The site on this NUDIX hydrolase from a Candidatus Aenigmatarchaeota archaeon posed a mixed chemical problem. A binder had to cover exposed hydrophobic side chains on a sheet, satisfy the backbone groups it shielded from water, and accommodate a charged rim.

The target sequence was: MLKRFELHSTVAIVAKHKGKYLLVKRANKPFKGYWAVPGGHIDPGESAYEAAVREAKEEVGNGLQLEKRPAFSFVHDVYIAHRHHCLVFMAKVKDRGKIRAGSDAARLGFFTINQMRRMNLTDYTLLIINKLLENKL

The starting 63-residue minibinder was: DLDYYIENFQSQGYSRKQAVVLAKEIEKVLKEKGLKEPADLTAKDFKKVFEGAEEAWKYKEKQ

Predicted complex (target, then binder):
Amino acid sequence: MLKRFELHSTVAIVAKHKGKYLLVKRANKPFKGYWAVPGGHIDPGESAYEAAVREAKEEVGNGLQLEKRPAFSFVHDVYIAHRHHCLVFMAKVKDRGKIRAGSDAARLGFFTINQMRRMNLTDYTLLIINKLLENKL
Amino acid sequence: DLDYYIENFQSQGYSRKQAVVLAKEIEKVLKEKGLKEPADLTAKDFKKVFEGAEEAWKYKEKQ
């Protein structure tokens, strides 16, 4: 009855460094082997910013400096009963040497737009990248 | 900043009227909690924002 009111909030991190975007390769299903921007669900009790900082640290280490204000957000349908509200945070590479794949990612890398066109990206990562290009971010 | 929020929601496909309602709900929840930025809101706060906006949209449809 009220399932269409269920909203799950998530965060995504976009780090651009020397014309390339930081992506992690998913180690597990769903979408094993797909590349994605770092991110995940906002845990109970944490702010969106705290979740973005936590997810960045967990997935790619301590080499990023996140901007506090999200660049944008979006909502998309997941299954028939849930919606995801995703806040997108831009980040600067503060220390490239501290950027390392976390235990749940198979690997990470920095990729140009042309390289990404030849990669299997998650649907939400493709949406984020396309939005950034539209807005010249 | 109300205009910033409105533009963000319009870019997601909301009408301007809908985006204004969402932006005002964000400001309302921020004020209630004494917070200044949407990045400081929790998942529960965002749920309240969207639920409040949907209630307001439904009221206007019935007028």

All structures and changes in binding here were computed, not measured.

## Design 1

Asp40Tyr+Phe50Asn changed the binder's loop aspartate, which paired with target Lys68, and a helix 3 ring lying against target Leu7, Val75 and His85. The predicted call: far worse. No reliable pose emerged; losing either the salt bridge or the hydrophobic cover could have been responsible.

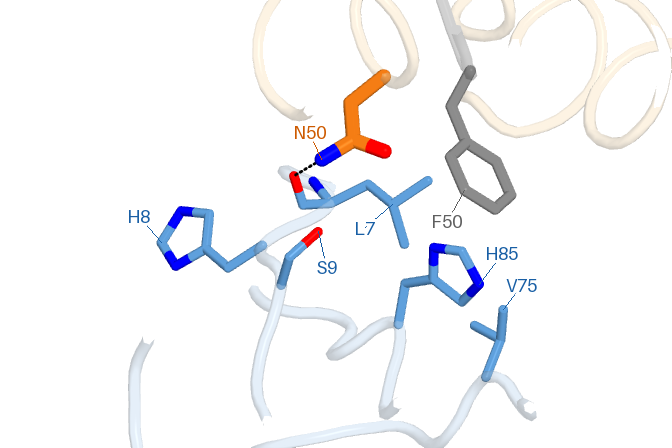
Phe50Asn near target Leu7, Val75 and His85, with the old side chain gray, the new orange and target residues blue. Only one of the repeated predictions is pictured each time, with dashes for its possible hydrogen bonds; the text counts only contacts that most of the models share.

## Design 2

Ala43Phe+Glu51Met altered helix 3, where Ala43 rested on target Ile42 and Glu51 grazed target Phe5. The pair seemed to diminish predicted affinity sharply. The binder could not be placed confidently, perhaps because the ring overfilled the alanine's space.

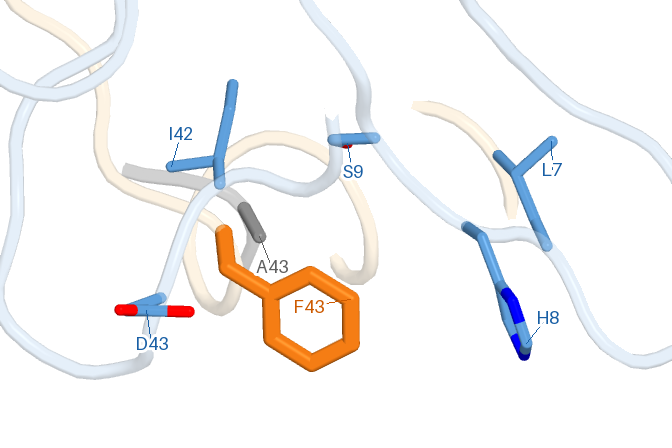
Ala43Phe near target Leu7, Ser9 and Ile42.

## Design 3

Glu51Asp alone shortened the side chain grazing target Phe5. For predicted binding, it was inconsequential. Asp51 held no lasting contact, suggesting a peripheral position. Although binder Asp1 gained a salt bridge to target Arg69, the starting sequence remained the working design.

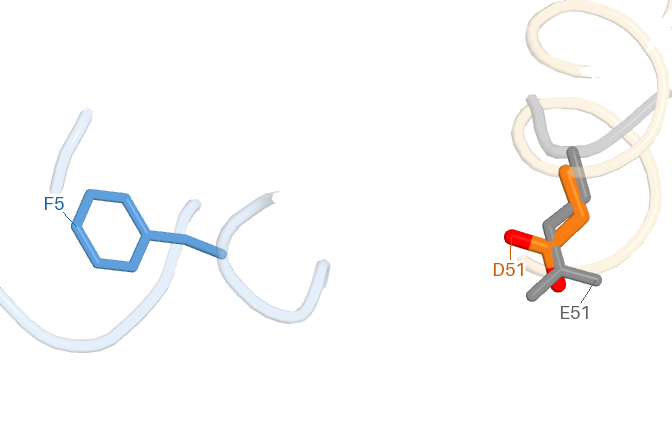
Glu51Asp beside target Phe5.

## Design 4

In helix 1, Tyr4 leaned on target Arg69 and hydrogen-bonded to the target's Pro70 backbone; in helix 3, Lys47 brushed target Phe5 and Leu7. Tyr4Trp+Lys47Arg was modeled, and it appeared to enhance binding, becoming the working design. Trp4 settled against target Phe72, while Arg47 hydrogen-bonded to the target's Leu7 backbone. Either contact could have supplied the gain.

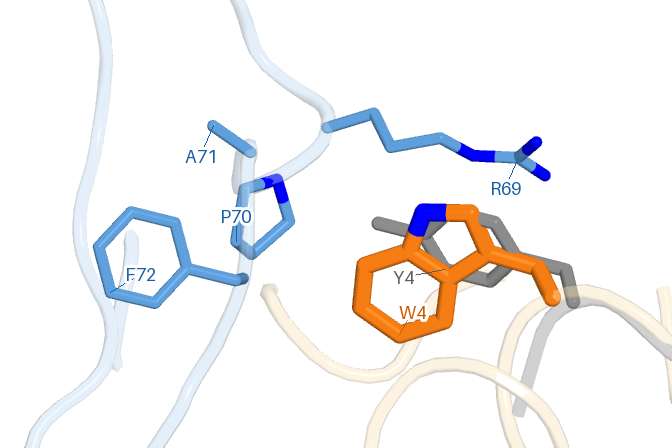
Tyr4Trp near target Arg69, Pro70 and Phe72.

## Design 5

Gln12Asn+Phe50Leu shrank two side chains. Gln12, in helix 1, touched target Phe74 and hydrogen-bonded to the flanking Ser73 and Val75 backbone; Phe50 covered target Leu7, Val75 and His85. The computed call: much worse. Asn12 traded the Val75 bond for one to target Lys131, and Leu50 touched only target Leu7 and Arg83. Both had let go of Val75, a plausible cause.

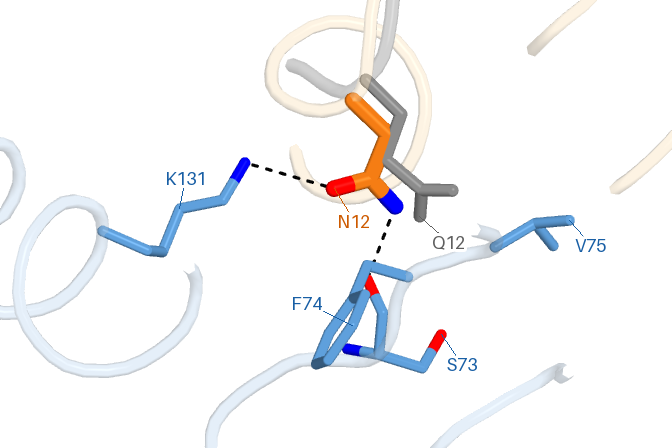
Gln12Asn with target Ser73, Phe74, Val75 and Lys131.

## Design 6

Glu55Asp shortened a helix 3 residue with no regular partner. It seemed to leave predicted affinity intact and was not kept. Asp55 formed a salt bridge with target Arg4, but exposed ion pairs often barely repay the cost of shedding water.

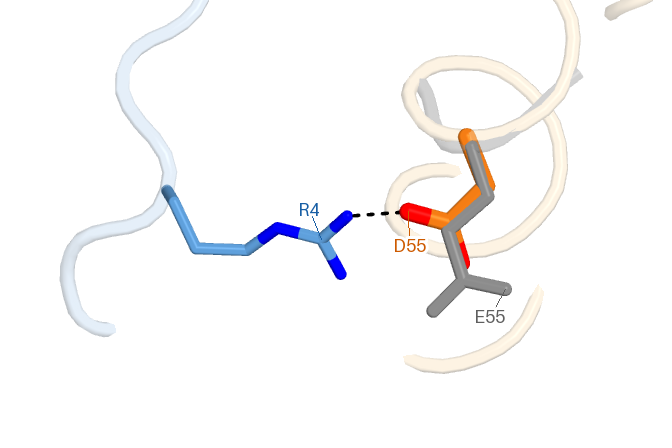
Glu55Asp beside target Arg4.

## Design 7

Ala39Glu changed a loop residue whose backbone hydrogen-bonded to that of target Ala48 and Tyr49, with its methyl against target Pro70 and Phe89. For predicted binding, it was very harmful. No dependable pose remained, probably because this snug spot could not house a longer, charged side chain.

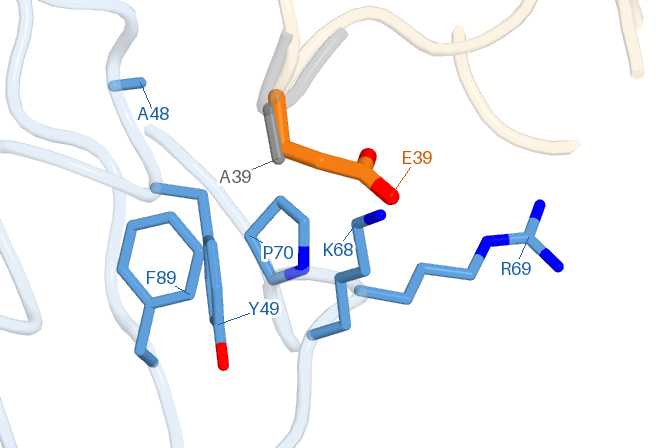
Ala39Glu among target Ala48, Tyr49, Pro70 and Phe89.

## Design 8

Trp4Phe+Gln12Met+Asp40Glu altered the binder's contacts with target Phe72, the Ser73–Val75 stretch and Lys68, respectively. When modeled, it appeared to impair binding. Phe4 only skimmed target Pro70 and Ala71, Met12 lay on the strand without hydrogen bonds, and Glu40 lost the salt bridge. Any of these losses might have mattered.

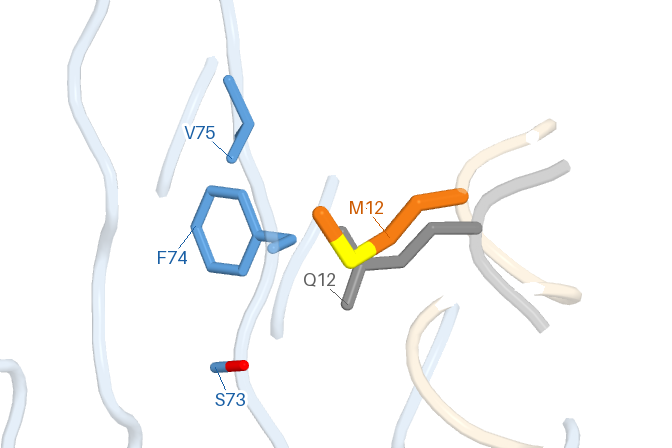
Gln12Met along target Ser73, Phe74 and Val75.

## Design 9

Ala39Trp+Ala43Thr enlarged two alanines, the first against target Pro70 and Phe89, the second against target Ile42. The predicted call: far worse, with no credible pose. Crowding at position 39 would fit the glutamate result, though Thr43 may have contributed.

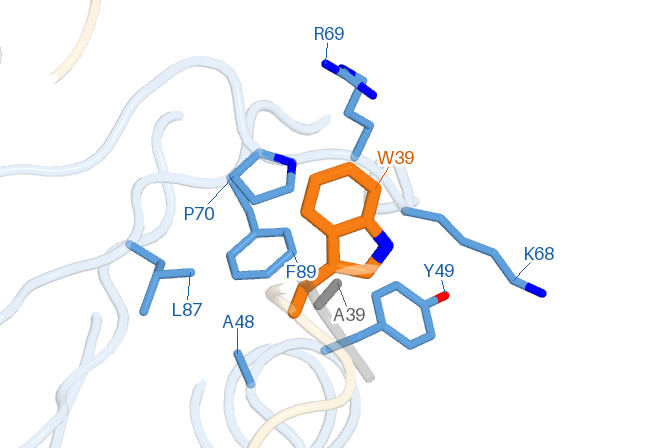
Ala39Trp among target Ala48, Tyr49, Pro70 and Phe89.

## Design 10

Phe46Gly removed the helix 3 ring resting on target His85 and Leu87. It seemed to diminish predicted affinity greatly, leaving the binder's placement uncertain. Glycine presumably left a hydrophobic gap and may also have loosened the helix.

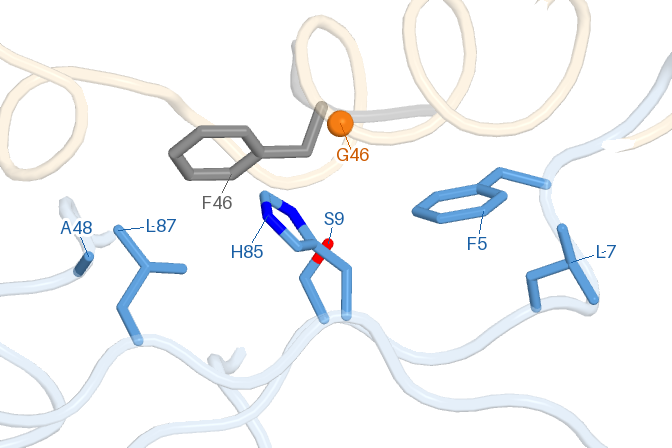
Phe46Gly near target His85 and Leu87.

## Design 11

Gln12Ser shortened the side chain that touched target Phe74 and bonded to the Ser73 and Val75 backbone. For predicted binding, it was beneficial, and it joined the working design. Ser12 kept the Val75 hydrogen bond and packed against that valine, as did binder Phe9 and Tyr14. Binder Trp4 gained target Pro70, although binder Asn8 lost a bond to Ser73. The smaller residue probably let helix 1 settle closer.

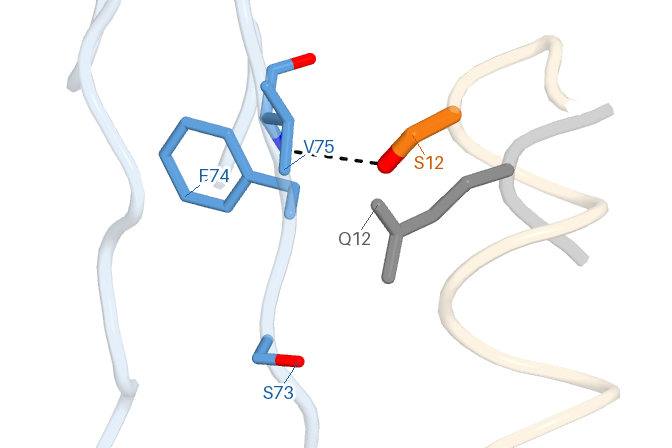
Gln12Ser along target Ser73, Phe74 and Val75.

## Design 12

Phe9Met+Phe46Asp replaced one ring on target Val75 and another on target His85 and Leu87. In the model, it appeared to impair binding severely, and no convincing pose formed. As with glycine, losing the Phe46 ring was the likely trouble, now compounded by charge, though Met9 could not be cleared.

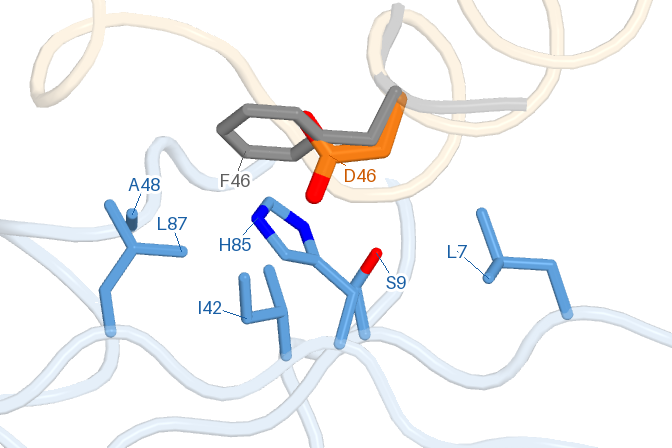
Phe46Asp, overlaid on the earlier design's pose, near target His85 and Leu87.

## Design 13

Trp4Phe+Ser11Asn+Pro38Ser changed the tryptophan on target Pro70 and Phe72, the serine hydrogen-bonded to target Lys131, and a loop proline grazing target Ala48 and Leu87. The computed call: better, and all three were carried forward. Phe4 lay on target Ala71 and Phe72, Asn11 rested against Lys131, and Ser38 touched only lightly. Binder Asn8 regained its bond to target Ser73. Helix 1 may have seated better, but no single mutation could be credited.

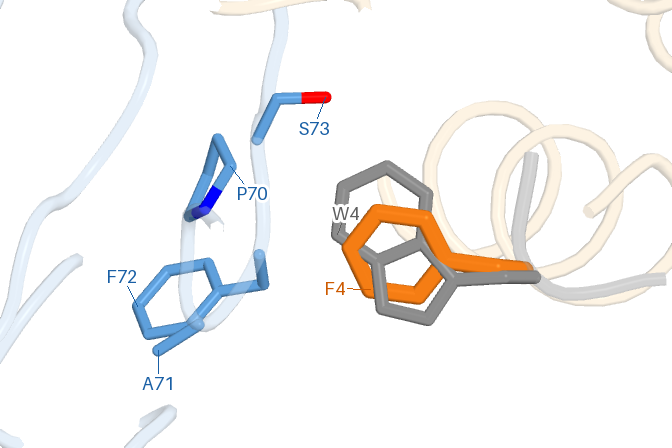
Trp4Phe near target Pro70, Ala71 and Phe72.

## Design 14

Phe4Trp+Glu7Gln+Ala39Gly altered the ring on target Ala71 and Phe72, an unengaged helix 1 glutamate, and the methyl on target Pro70 and Phe89. It seemed to diminish predicted affinity. Trp4 added Pro70 and Gln7 stayed free, but binder Asn8 lost its bond to target Ser73, and Gly39 kept only the backbone bonds. Either loss might have contributed.

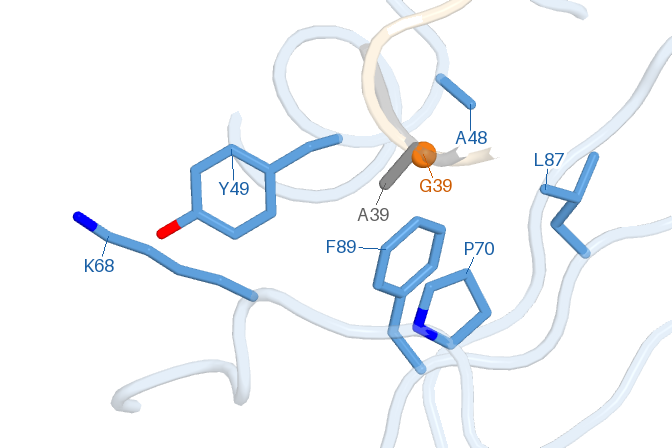
Ala39Gly among target Ala48, Tyr49, Pro70 and Phe89.

## Design 15

Glu7Gln+Glu37Ser+Lys58Glu changed two residues without steady partners and the loop's Glu37, which paired with target Arg69 and leaned on target Pro70. For predicted binding, it was inconsequential and was not adopted. Ser37 merely brushed Pro70 and the others stayed free, suggesting that this salt bridge was dispensable.

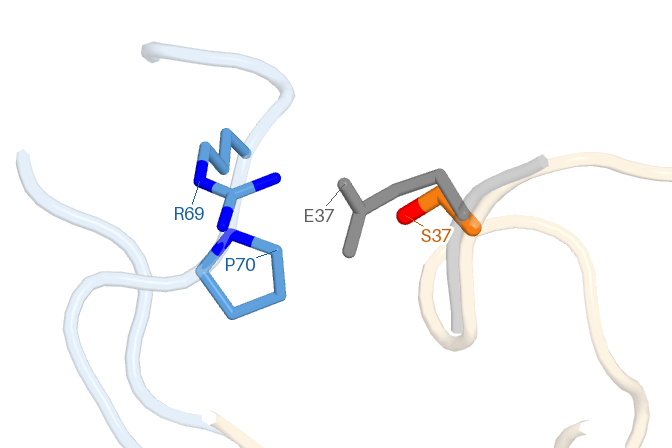
Glu37Ser beside target Arg69 and Pro70.

## Design 16

Binder Asn11 rested on target Lys131, while the loop's Lys36 had no lasting contact. Asn11Asp+Lys36Asp was modeled, and it appeared to leave binding unaffected, so the working design stood. Asp36 remained unengaged, and Asp11 formed a salt bridge with Lys131, perhaps too exposed to add much.

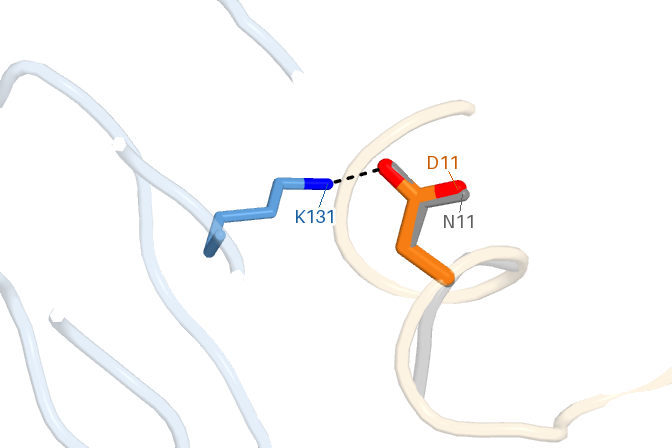
Asn11Asp beside target Lys131.

## Design 17

Asn11Asp+Leu22Tyr+Ala39Gly changed the asparagine on target Lys131, an unengaged helix 2 leucine, and the alanine on target Pro70 and Phe89. The predicted call: no real difference, and none was kept. Asp11 paired with Lys131 and Tyr22 hydrogen-bonded to target Arg83. Gly39 retained its backbone bonds without the packing, and binder Asp40 lost target Lys68. Gains and losses may have canceled.

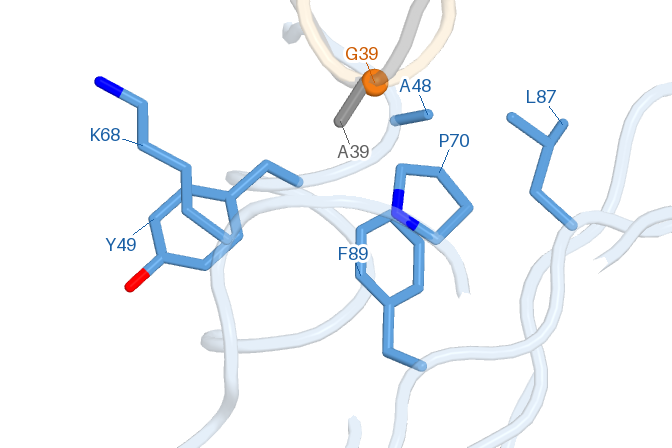
Ala39Gly near target Ala48, Tyr49, Lys68, Pro70 and Phe89.

## What the target wanted

Design 13 was the best overall, predicted to bind far better than the start. It carried Tyr4Phe+Ser11Asn+Gln12Ser+Pro38Ser+Lys47Arg.

Its sequence was: DLDFYIENFQNSGYSRKQAVVLAKEIEKVLKEKGLKESADLTAKDFRKVFEGAEEAWKYKEKQ

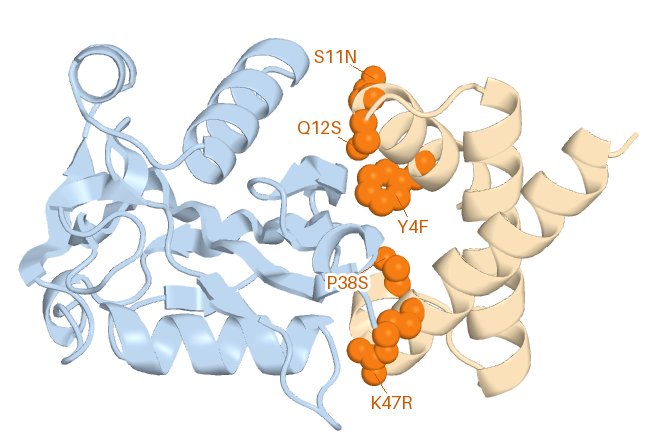
The final complex, with the target pale blue, the binder pale orange and side chains differing from the start as orange spheres.

The predictions favored aromatic cover of the sheet, with binder Phe46 on target His85 and Leu87, and binder Phe50 on target Leu7, Val75 and His85. They favored a small residue at binder position 39, where alanine combined backbone bonds to target Ala48 and Tyr49 with a methyl against Pro70 and Phe89. Alanine probably also suited position 43, against target Ile42, though it was never changed alone.

Along helix 1, they favored a small hydrogen-bonding residue at position 12, with serine holding the target's Val75 backbone and binder Phe9 and Tyr14 gathered around that valine. The best design also set an aromatic residue 4 on target Phe72 and Asn8 on target Ser73. Adding salt bridges at the rim brought no evident gain. The changes to avoid, by these predictions, were bulk or charge at position 39 and loss of the rings at 46 and 50.